# A helical minibinder against a phospholipid transport protein

A tyrosine on a β-strand stood out among the many arginines at this site on the target, the phospholipid transport system substrate-binding protein from Gammaproteobacteria. A 75-residue minibinder faced the site with its first two helices.

Target sequence: MKYIVNSVVALLLTVTTTFADAATDPKSMLQEVANNITNYLSENKDKVANDQSIALNLVKNELVPFIDQEALGRRVLAREWNNATADQQKIFVEKFVDLVIDTYAKGLAQYDGQTFEFEDTEYNKAKDAARVKSQMKQQKGEPVKIDYYLKKPKGMDEWRVVDVRIEGISMATSYRNQFAQQIKQEGLDSVIKKLANNEIELK

Starting binder sequence: GSEEFESELVELALNYYEKRIDETGDWELPFRAEEIMEAAFDFIDILKAQYEKGEVTLEEGLALVREHVDEKIAQ

Predicted starting complex, target first:
Amino acid sequence: MKYIVNSVVALLLTVTTTFADAATDPKSMLQEVANNITNYLSENKDKVANDQSIALNLVKNELVPFIDQEALGRRVLAREWNNATADQQKIFVEKFVDLVIDTYAKGLAQYDGQTFEFEDTEYNKAKDAARVKSQMKQQKGEPVKIDYYLKKPKGMDEWRVVDVRIEGISMATSYRNQFAQQIKQEGLDSVIKKLANNEIELK
Amino acid sequence: GSEEFESELVELALNYYEKRIDETGDWELPFRAEEIMEAAFDFIDILKAQYEKGEVTLEEGLALVREHVDEKIAQ
Repeated sequence: MKYIVNSVVALLLTVTTTFADAATDPKSMLQEVANNITNYLSENKDKVANDQSIALNLVKNELVPFIDQEALGRRVLAREWNNATADQQKIFVEKFVDLVIDTYAKGLAQYDGQTFEFEDTEYNKAKDAARVKSQMKQQKGEPVKIDYYLKKPKGMDEWRVVDVRIEGISMATSYRNQFAQQIKQEGLDSVIKKLANNEIELK
Repeated sequence: GSEEFESELVELALNYYEKRIDETGDWELPFRAEEIMEAAFDFIDILKAQYEKGEVTLEEGLALVREHVDEKIAQ
């Protein structure tokens, strides 16, 4: 009797504790992610500088889980999404996210004590979309404005980032323009093939 | 050709929507992007068929797409 009750209580506590902190406030979620990354970078600066795989794993483990990858990939591929096969859509989403990971990891290798300030979450009336305004303070130059746009993916009760605007410029639109230009030059099939072979670099 | 017509209208729809987000300052518009762009793409399919029949020019199509995007934003 005691062992059955303990097992049930442990299961219930596990479910409730993982659900309560991450799901309720996008600002708190983003602040925790930023703190985890900056604390790791501050404590491991030499390791990260000497091993690119450490930065890649940091992005994969700490950033990617908070991104709606399919929503982002669909926004980036835009009209061409409907021209792509299901296999091409899957390749695009997977390989595009790999490019984003590589780009962010290169950015983390340039970490030099930047700090991040997040404003209170703004919710829409329906409470199914949110914006968190932020800025990155750096040693030289003006702070960089970074605004996060979040939704709960269909069927989920957790917030996920669906776009980031840096100095007012949508990252999804910026990536879309780069891919659209290359698709216009080479065609969709060629661009997907190059992407699958890691022959594309985002600027 | 009709494929170049479509490509130009799609490019306009996407860039015009971004322009309107900036002009209005409405932070909720980015969340309506899928809704509004799908409506624009469906409309462009209609215009493409009309273009193939000689019933609409490229210049007319571009203007109609801007108007359609604005109509959807106003909803």

That tyrosine, the target's Tyr149, met the early part of binder helix 2, while the target's Arg74, Arg79, Arg165 and Arg176 paired with acidic and polar binder side chains. All structures and all shifts in binding described here were computed, and none was checked by experiment. Each variant was made by swapping residues in the binder and was compared with the best design so far.

## The target's strands and the middle of helix 1

P30I was predicted to improve binding and was carried forward. The proline in binder helix 2 had rested against the target's Tyr149. Isoleucine kept that contact and added a backbone hydrogen bond to the target's Arg75. Replacing proline may have let the helix backbone settle while leaving a nonpolar group against the ring.

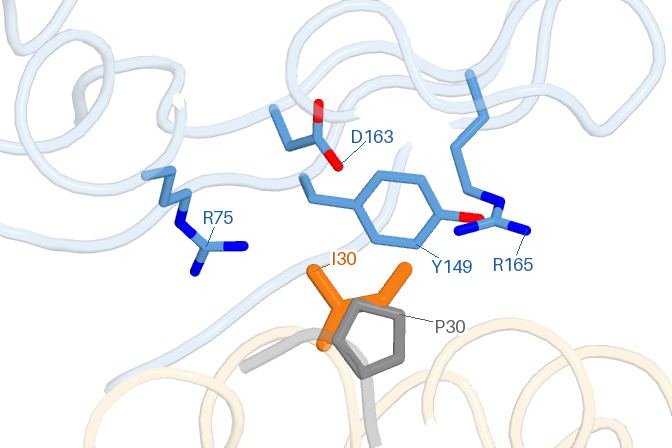
P30I, with the old side chain in gray, the new one in orange, and target residues Arg75, Tyr149, Asp163 and Arg165 in blue. Dashes in these pictures mark polar contacts in a single prediction; the text goes by what most predictions agree on, which may be fewer bonds.

L14D left predicted affinity about the same and was not kept. On binder helix 1, leucine had leaned on the target's Arg176, whereas aspartate formed a salt bridge with it and touched nearby Thr173. Losses elsewhere may have offset this: the salt bridge from binder Glu38 to target Arg74 disappeared, as did the backbone hydrogen bond from binder Phe41 to target Arg79.

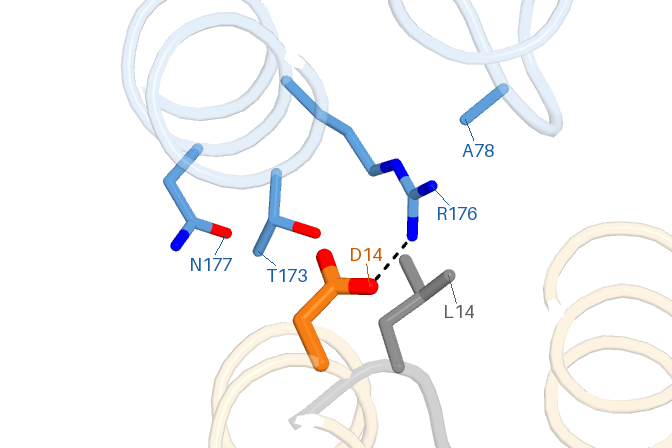
L14D beside the target's Ala78, Thr173, Arg176 and Asn177.

With F31D, predicted affinity fell. The phenylalanine on binder helix 2 had covered the target's Ala129, Tyr149, Leu150, Lys151 and Val162. Aspartate retained only Ala129 and Lys151 from this patch and came close to the like charge of the target's Asp128. A new salt bridge to Lys151 apparently could not make up for the repulsion and the lost nonpolar contact.

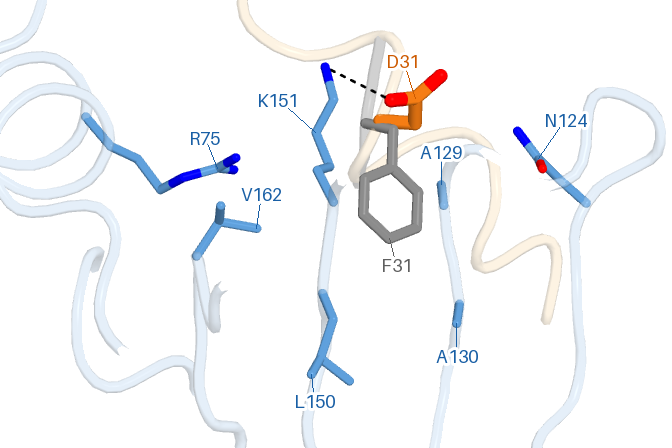
F31D among target residues including Ala129, Leu150, Lys151 and Val162.

The L14E/E18K variant was expected to be a weaker binder. On helix 1, binder Glu14 gained a salt bridge to the target's Arg176. Binder Lys18, however, lost the glutamate's salt bridge to target Arg165 and hydrogen bond to target Thr173, and only grazed the target's Gly168. Reversing a charge beside an arginine was a plausible cause, though either swap could have contributed.

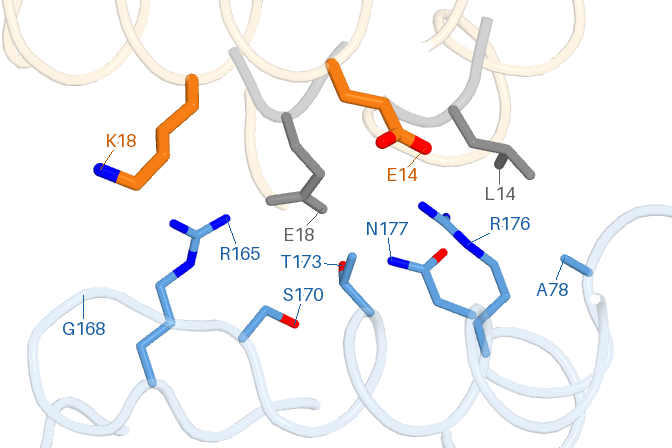
L14E/E18K with target residues including Arg165, Gly168, Thr173 and Arg176.

N15D made no appreciable difference to predicted binding and was set aside. The hydrogen bond from this helix 1 position to the target's Arg176 became a salt bridge, and binder Glu34 gained contact with target Arg75. As with L14D, the binder lost the Glu38 salt bridge and the Phe41 backbone hydrogen bond, which may have cancelled any benefit.

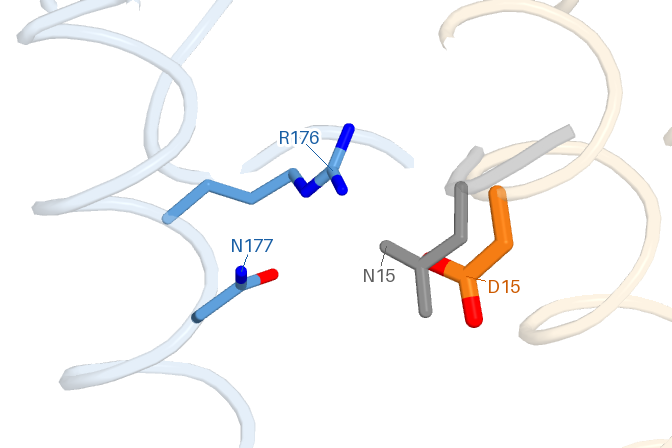
N15D next to the target's Arg176 and Asn177.

## Around the target's Arg165, Asn124 and Arg74

E28N/I30D was strongly disfavored by the calculation. On helix 2, binder Asn28 kept little of the glutamate's contact with the target's Asn124. Binder Asp30 formed salt bridges with the target's Arg75 and Arg165, but gave up Tyr149 and sat near the target's negatively charged Asp163. This suggested that position 30 suited a nonpolar side chain despite the surrounding arginines, although neither swap was tested alone.

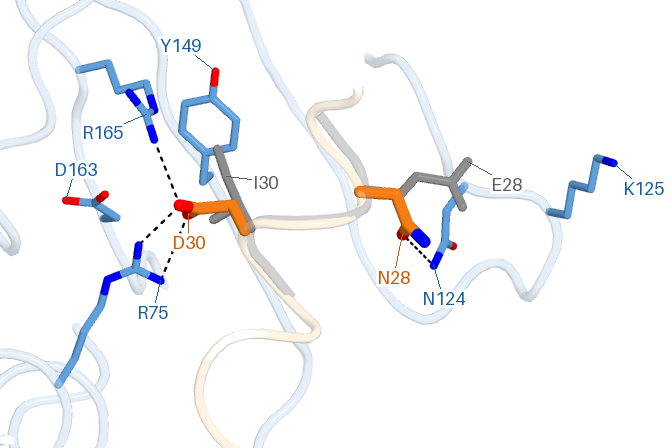
E28N/I30D with target residues including Arg75, Asn124, Tyr149, Asp163 and Arg165.

The predicted effect of I21Q/E38F was roughly neutral, and neither swap was retained. On binder helix 1, Gln21 made a hydrogen bond to the target's Arg165, which isoleucine had scarcely reached. On helix 2, Phe38 traded the salt bridge with target Arg74 for contact with target Trp81 and Asn82. The two effects may have been small, or they may have balanced.

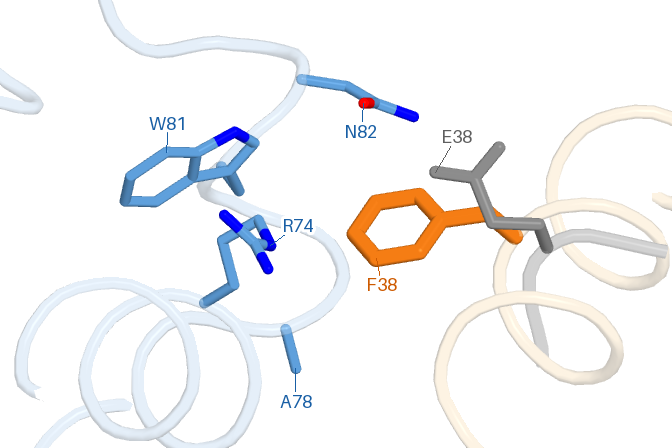
E38F near the target's Arg74, Ala78, Trp81 and Asn82.

E18R was predicted to impair binding. Like lysine, arginine at binder position 18 lost the bonds to the target's Arg165 and Thr173, and it only brushed Arg165 and Gly168. Other helix 1 contacts shifted too, with binder Glu6 leaving target Arg79 for target Lys184. This single swap supported the inference that a positive charge was poorly suited to the spot facing Arg165.

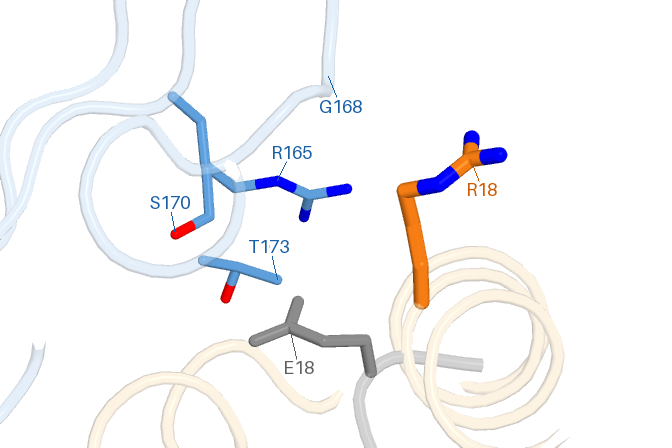
E18R with the target's Arg165, Gly168, Ser170 and Thr173.

Predicted affinity rose sharply with E28L/E38Q, and both helix 2 swaps joined P30I in the best design so far. Binder Leu28 lay against the target's Asn124, as glutamate had. Binder Gln38 exchanged the salt bridge to target Arg74 for a hydrogen bond to target Asn82, and binder Trp27 and Phe41 each lost some contact. These changes did not explain so large a gain. Removing two charges may have made the surface easier to bury, but neither swap could be credited separately.

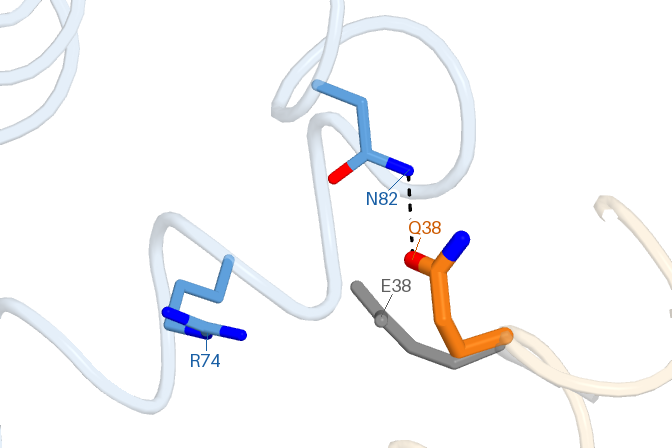
E38Q with the target's Arg74 and Asn82.

## The target's Arg176 and the strand and loop patch

L14I/W27L was expected to be a far weaker binder. Beforehand, binder Leu14 had touched the target's Ala78 and Arg176, and binder Trp27, on helix 2, had spread across the target's Glu122, Tyr123, Ala130, Arg131 and Tyr149. The variant could not be placed reliably on the target, so its contacts were unknown. Loss of the broad indole ring seemed the likelier cause, though a β-branched isoleucine in helix 1 may also have mattered.

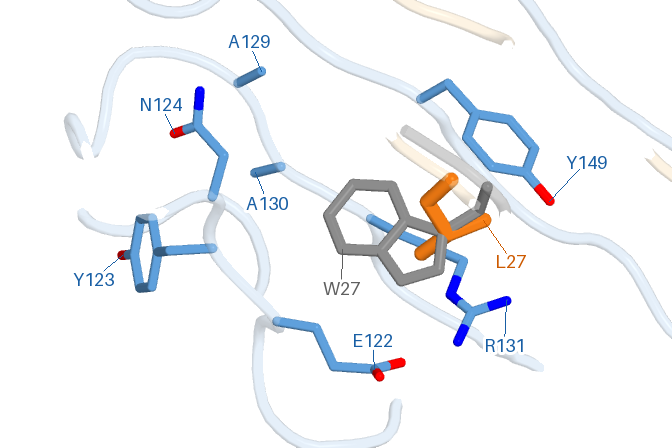
W27L, laid onto the earlier design's pose, with target residues including Glu122, Tyr123, Ala130, Arg131 and Tyr149.

For L14E/V56I, the predicted effect was negative. Binder Glu14 stayed against the target's Arg176 and added a salt bridge to it, but lost leucine's contact with target Ala78. Position 56, in a binder loop, had no lasting contact with the target before or after. The contacts left the cause unclear, but again an extra charge pair with Arg176 came with no predicted gain.

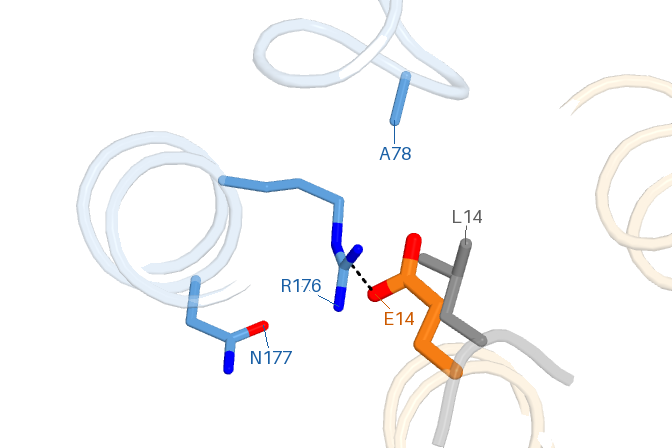
L14E beside the target's Ala78, Arg176 and Asn177.

F31V was favored by the calculation and became part of the best design so far. Valine no longer reached the target's Leu150 and Val162, but it held on to Ala129, Tyr149 and Lys151 and gained a backbone hydrogen bond to target Arg75. Binder Trp27 and Ile30 picked up target Ala129 and Asp163, respectively, and binder Phe41 regained its backbone hydrogen bond to target Arg79. A smaller side chain may have let helix 2 seat more closely, provided, as F31D suggested, that it stayed nonpolar.

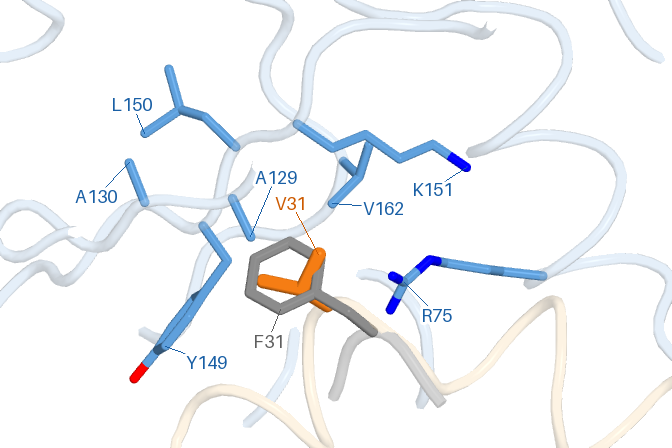
F31V among target residues including Arg75, Ala129, Tyr149 and Lys151.

## Along helix 1 and around the target's Arg79

Predicted binding was essentially unchanged by L12F, which was not adopted. Neither leucine nor phenylalanine at this helix 1 position made a persistent contact with the target, so the larger ring presumably had nothing to add to the interface.

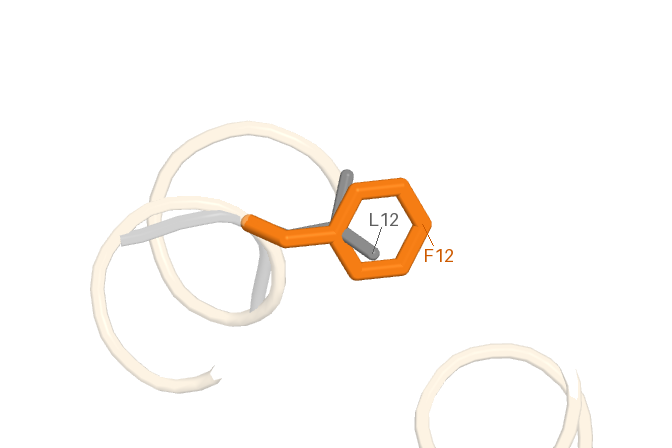
L12F on the binder, with no target residue close enough to be drawn.

E6Q/L14D lowered predicted affinity. Early in helix 1, binder Glu6 had lain along the target's Arg79 and formed a salt bridge with it, while glutamine offered only a hydrogen bond. Binder Asp14 paired with target Arg176, and the backbone hydrogen bonds from binder Ile30 and Phe41 to the target were lost. Since L14D had been neutral in an earlier design, the missing charge at position 6 was the likelier cause.

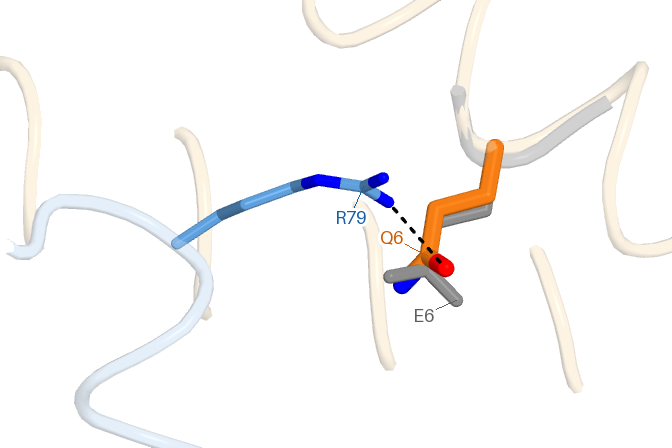
E6Q facing the target's Arg79.

The calculation disfavored F41T. On binder helix 2, phenylalanine had rested against the target's Ala78 and Arg79, with a backbone hydrogen bond to the latter. Threonine lost all of these and made only glancing contact with target Asn82. It was probably too short to span the gap that the ring had filled.

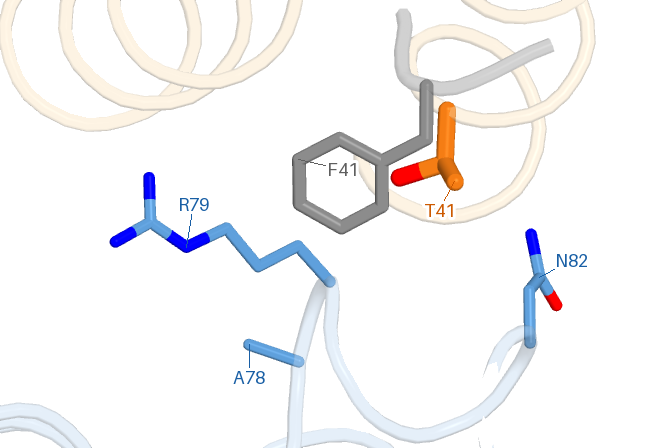
F41T near the target's Ala78, Arg79 and Asn82.

L14D, now made alone in the best design so far, again left predicted affinity about level and was not kept. Aspartate replaced leucine's nonpolar contact with the target's Arg176 by a salt bridge. Binder Gln38 gained contact with target Arg74, while binder Ile30 lost its backbone hydrogen bond to target Arg75. The result pointed to E6Q, alone or in combination, as the source of the predicted decline with E6Q/L14D.

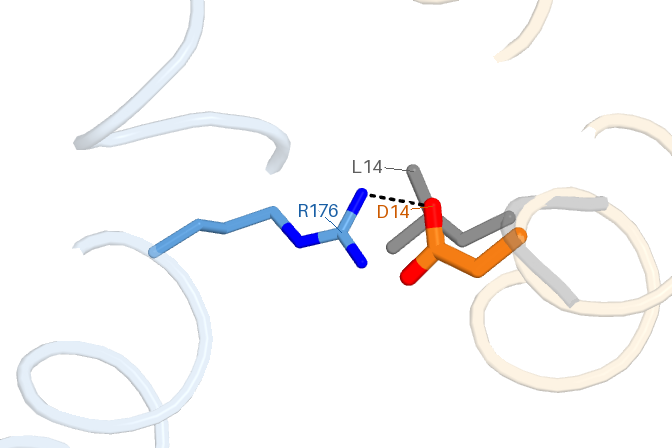
L14D alongside the target's Arg176.

## The whole interface

The best design overall carried E28L/P30I/F31V/E38Q, all on helix 2. It was expected to be a far stronger binder than the starting design, and its interface was modelled with confidence.

Final binder sequence: GSEEFESELVELALNYYEKRIDETGDWLLIVRAEEIMQAAFDFIDILKAQYEKGEVTLEEGLALVREHVDEKIAQ

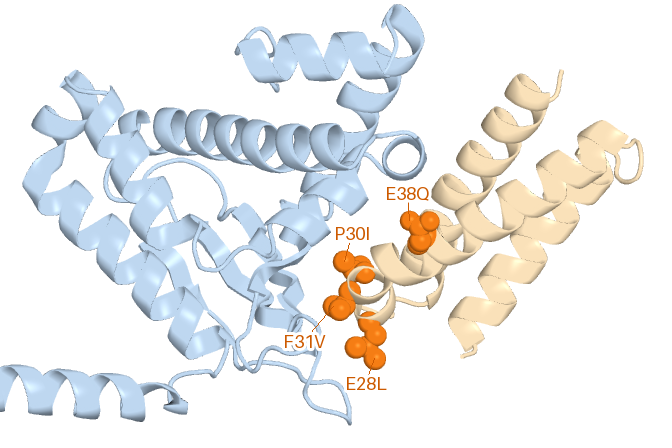
The final complex, with the target in pale blue, the binder in pale orange, and the side chains that differ from the start as orange spheres.

The predictions favored a nonpolar binder face against the target's strands and neighboring loop: a broad tryptophan at 27, isoleucine at 30 and a compact valine at 31, all touching the target's Tyr149. Leucine at binder position 28 and glutamine at 38 were favored as a pair, and a large ring at 41 suited the target's Ala78 and Arg79. Around this face, the predictions favored keeping binder Glu18 opposite target Arg165 and, less directly, binder Glu6 opposite target Arg79. The binder's Val10 and Asp45 also met Arg79, and its Glu34 paired with target Arg74, but these three were never varied.

The calculations argued against a positive charge at binder position 18, aspartate at 31 and a small polar residue at 41. From paired swaps, they also cast doubt on aspartate at 30 and on shrinking Trp27. New salt bridges from binder positions 14 or 15 to the target's Arg176 brought no predicted gain, so a nearby arginine was not in itself a reason to add an acidic side chain.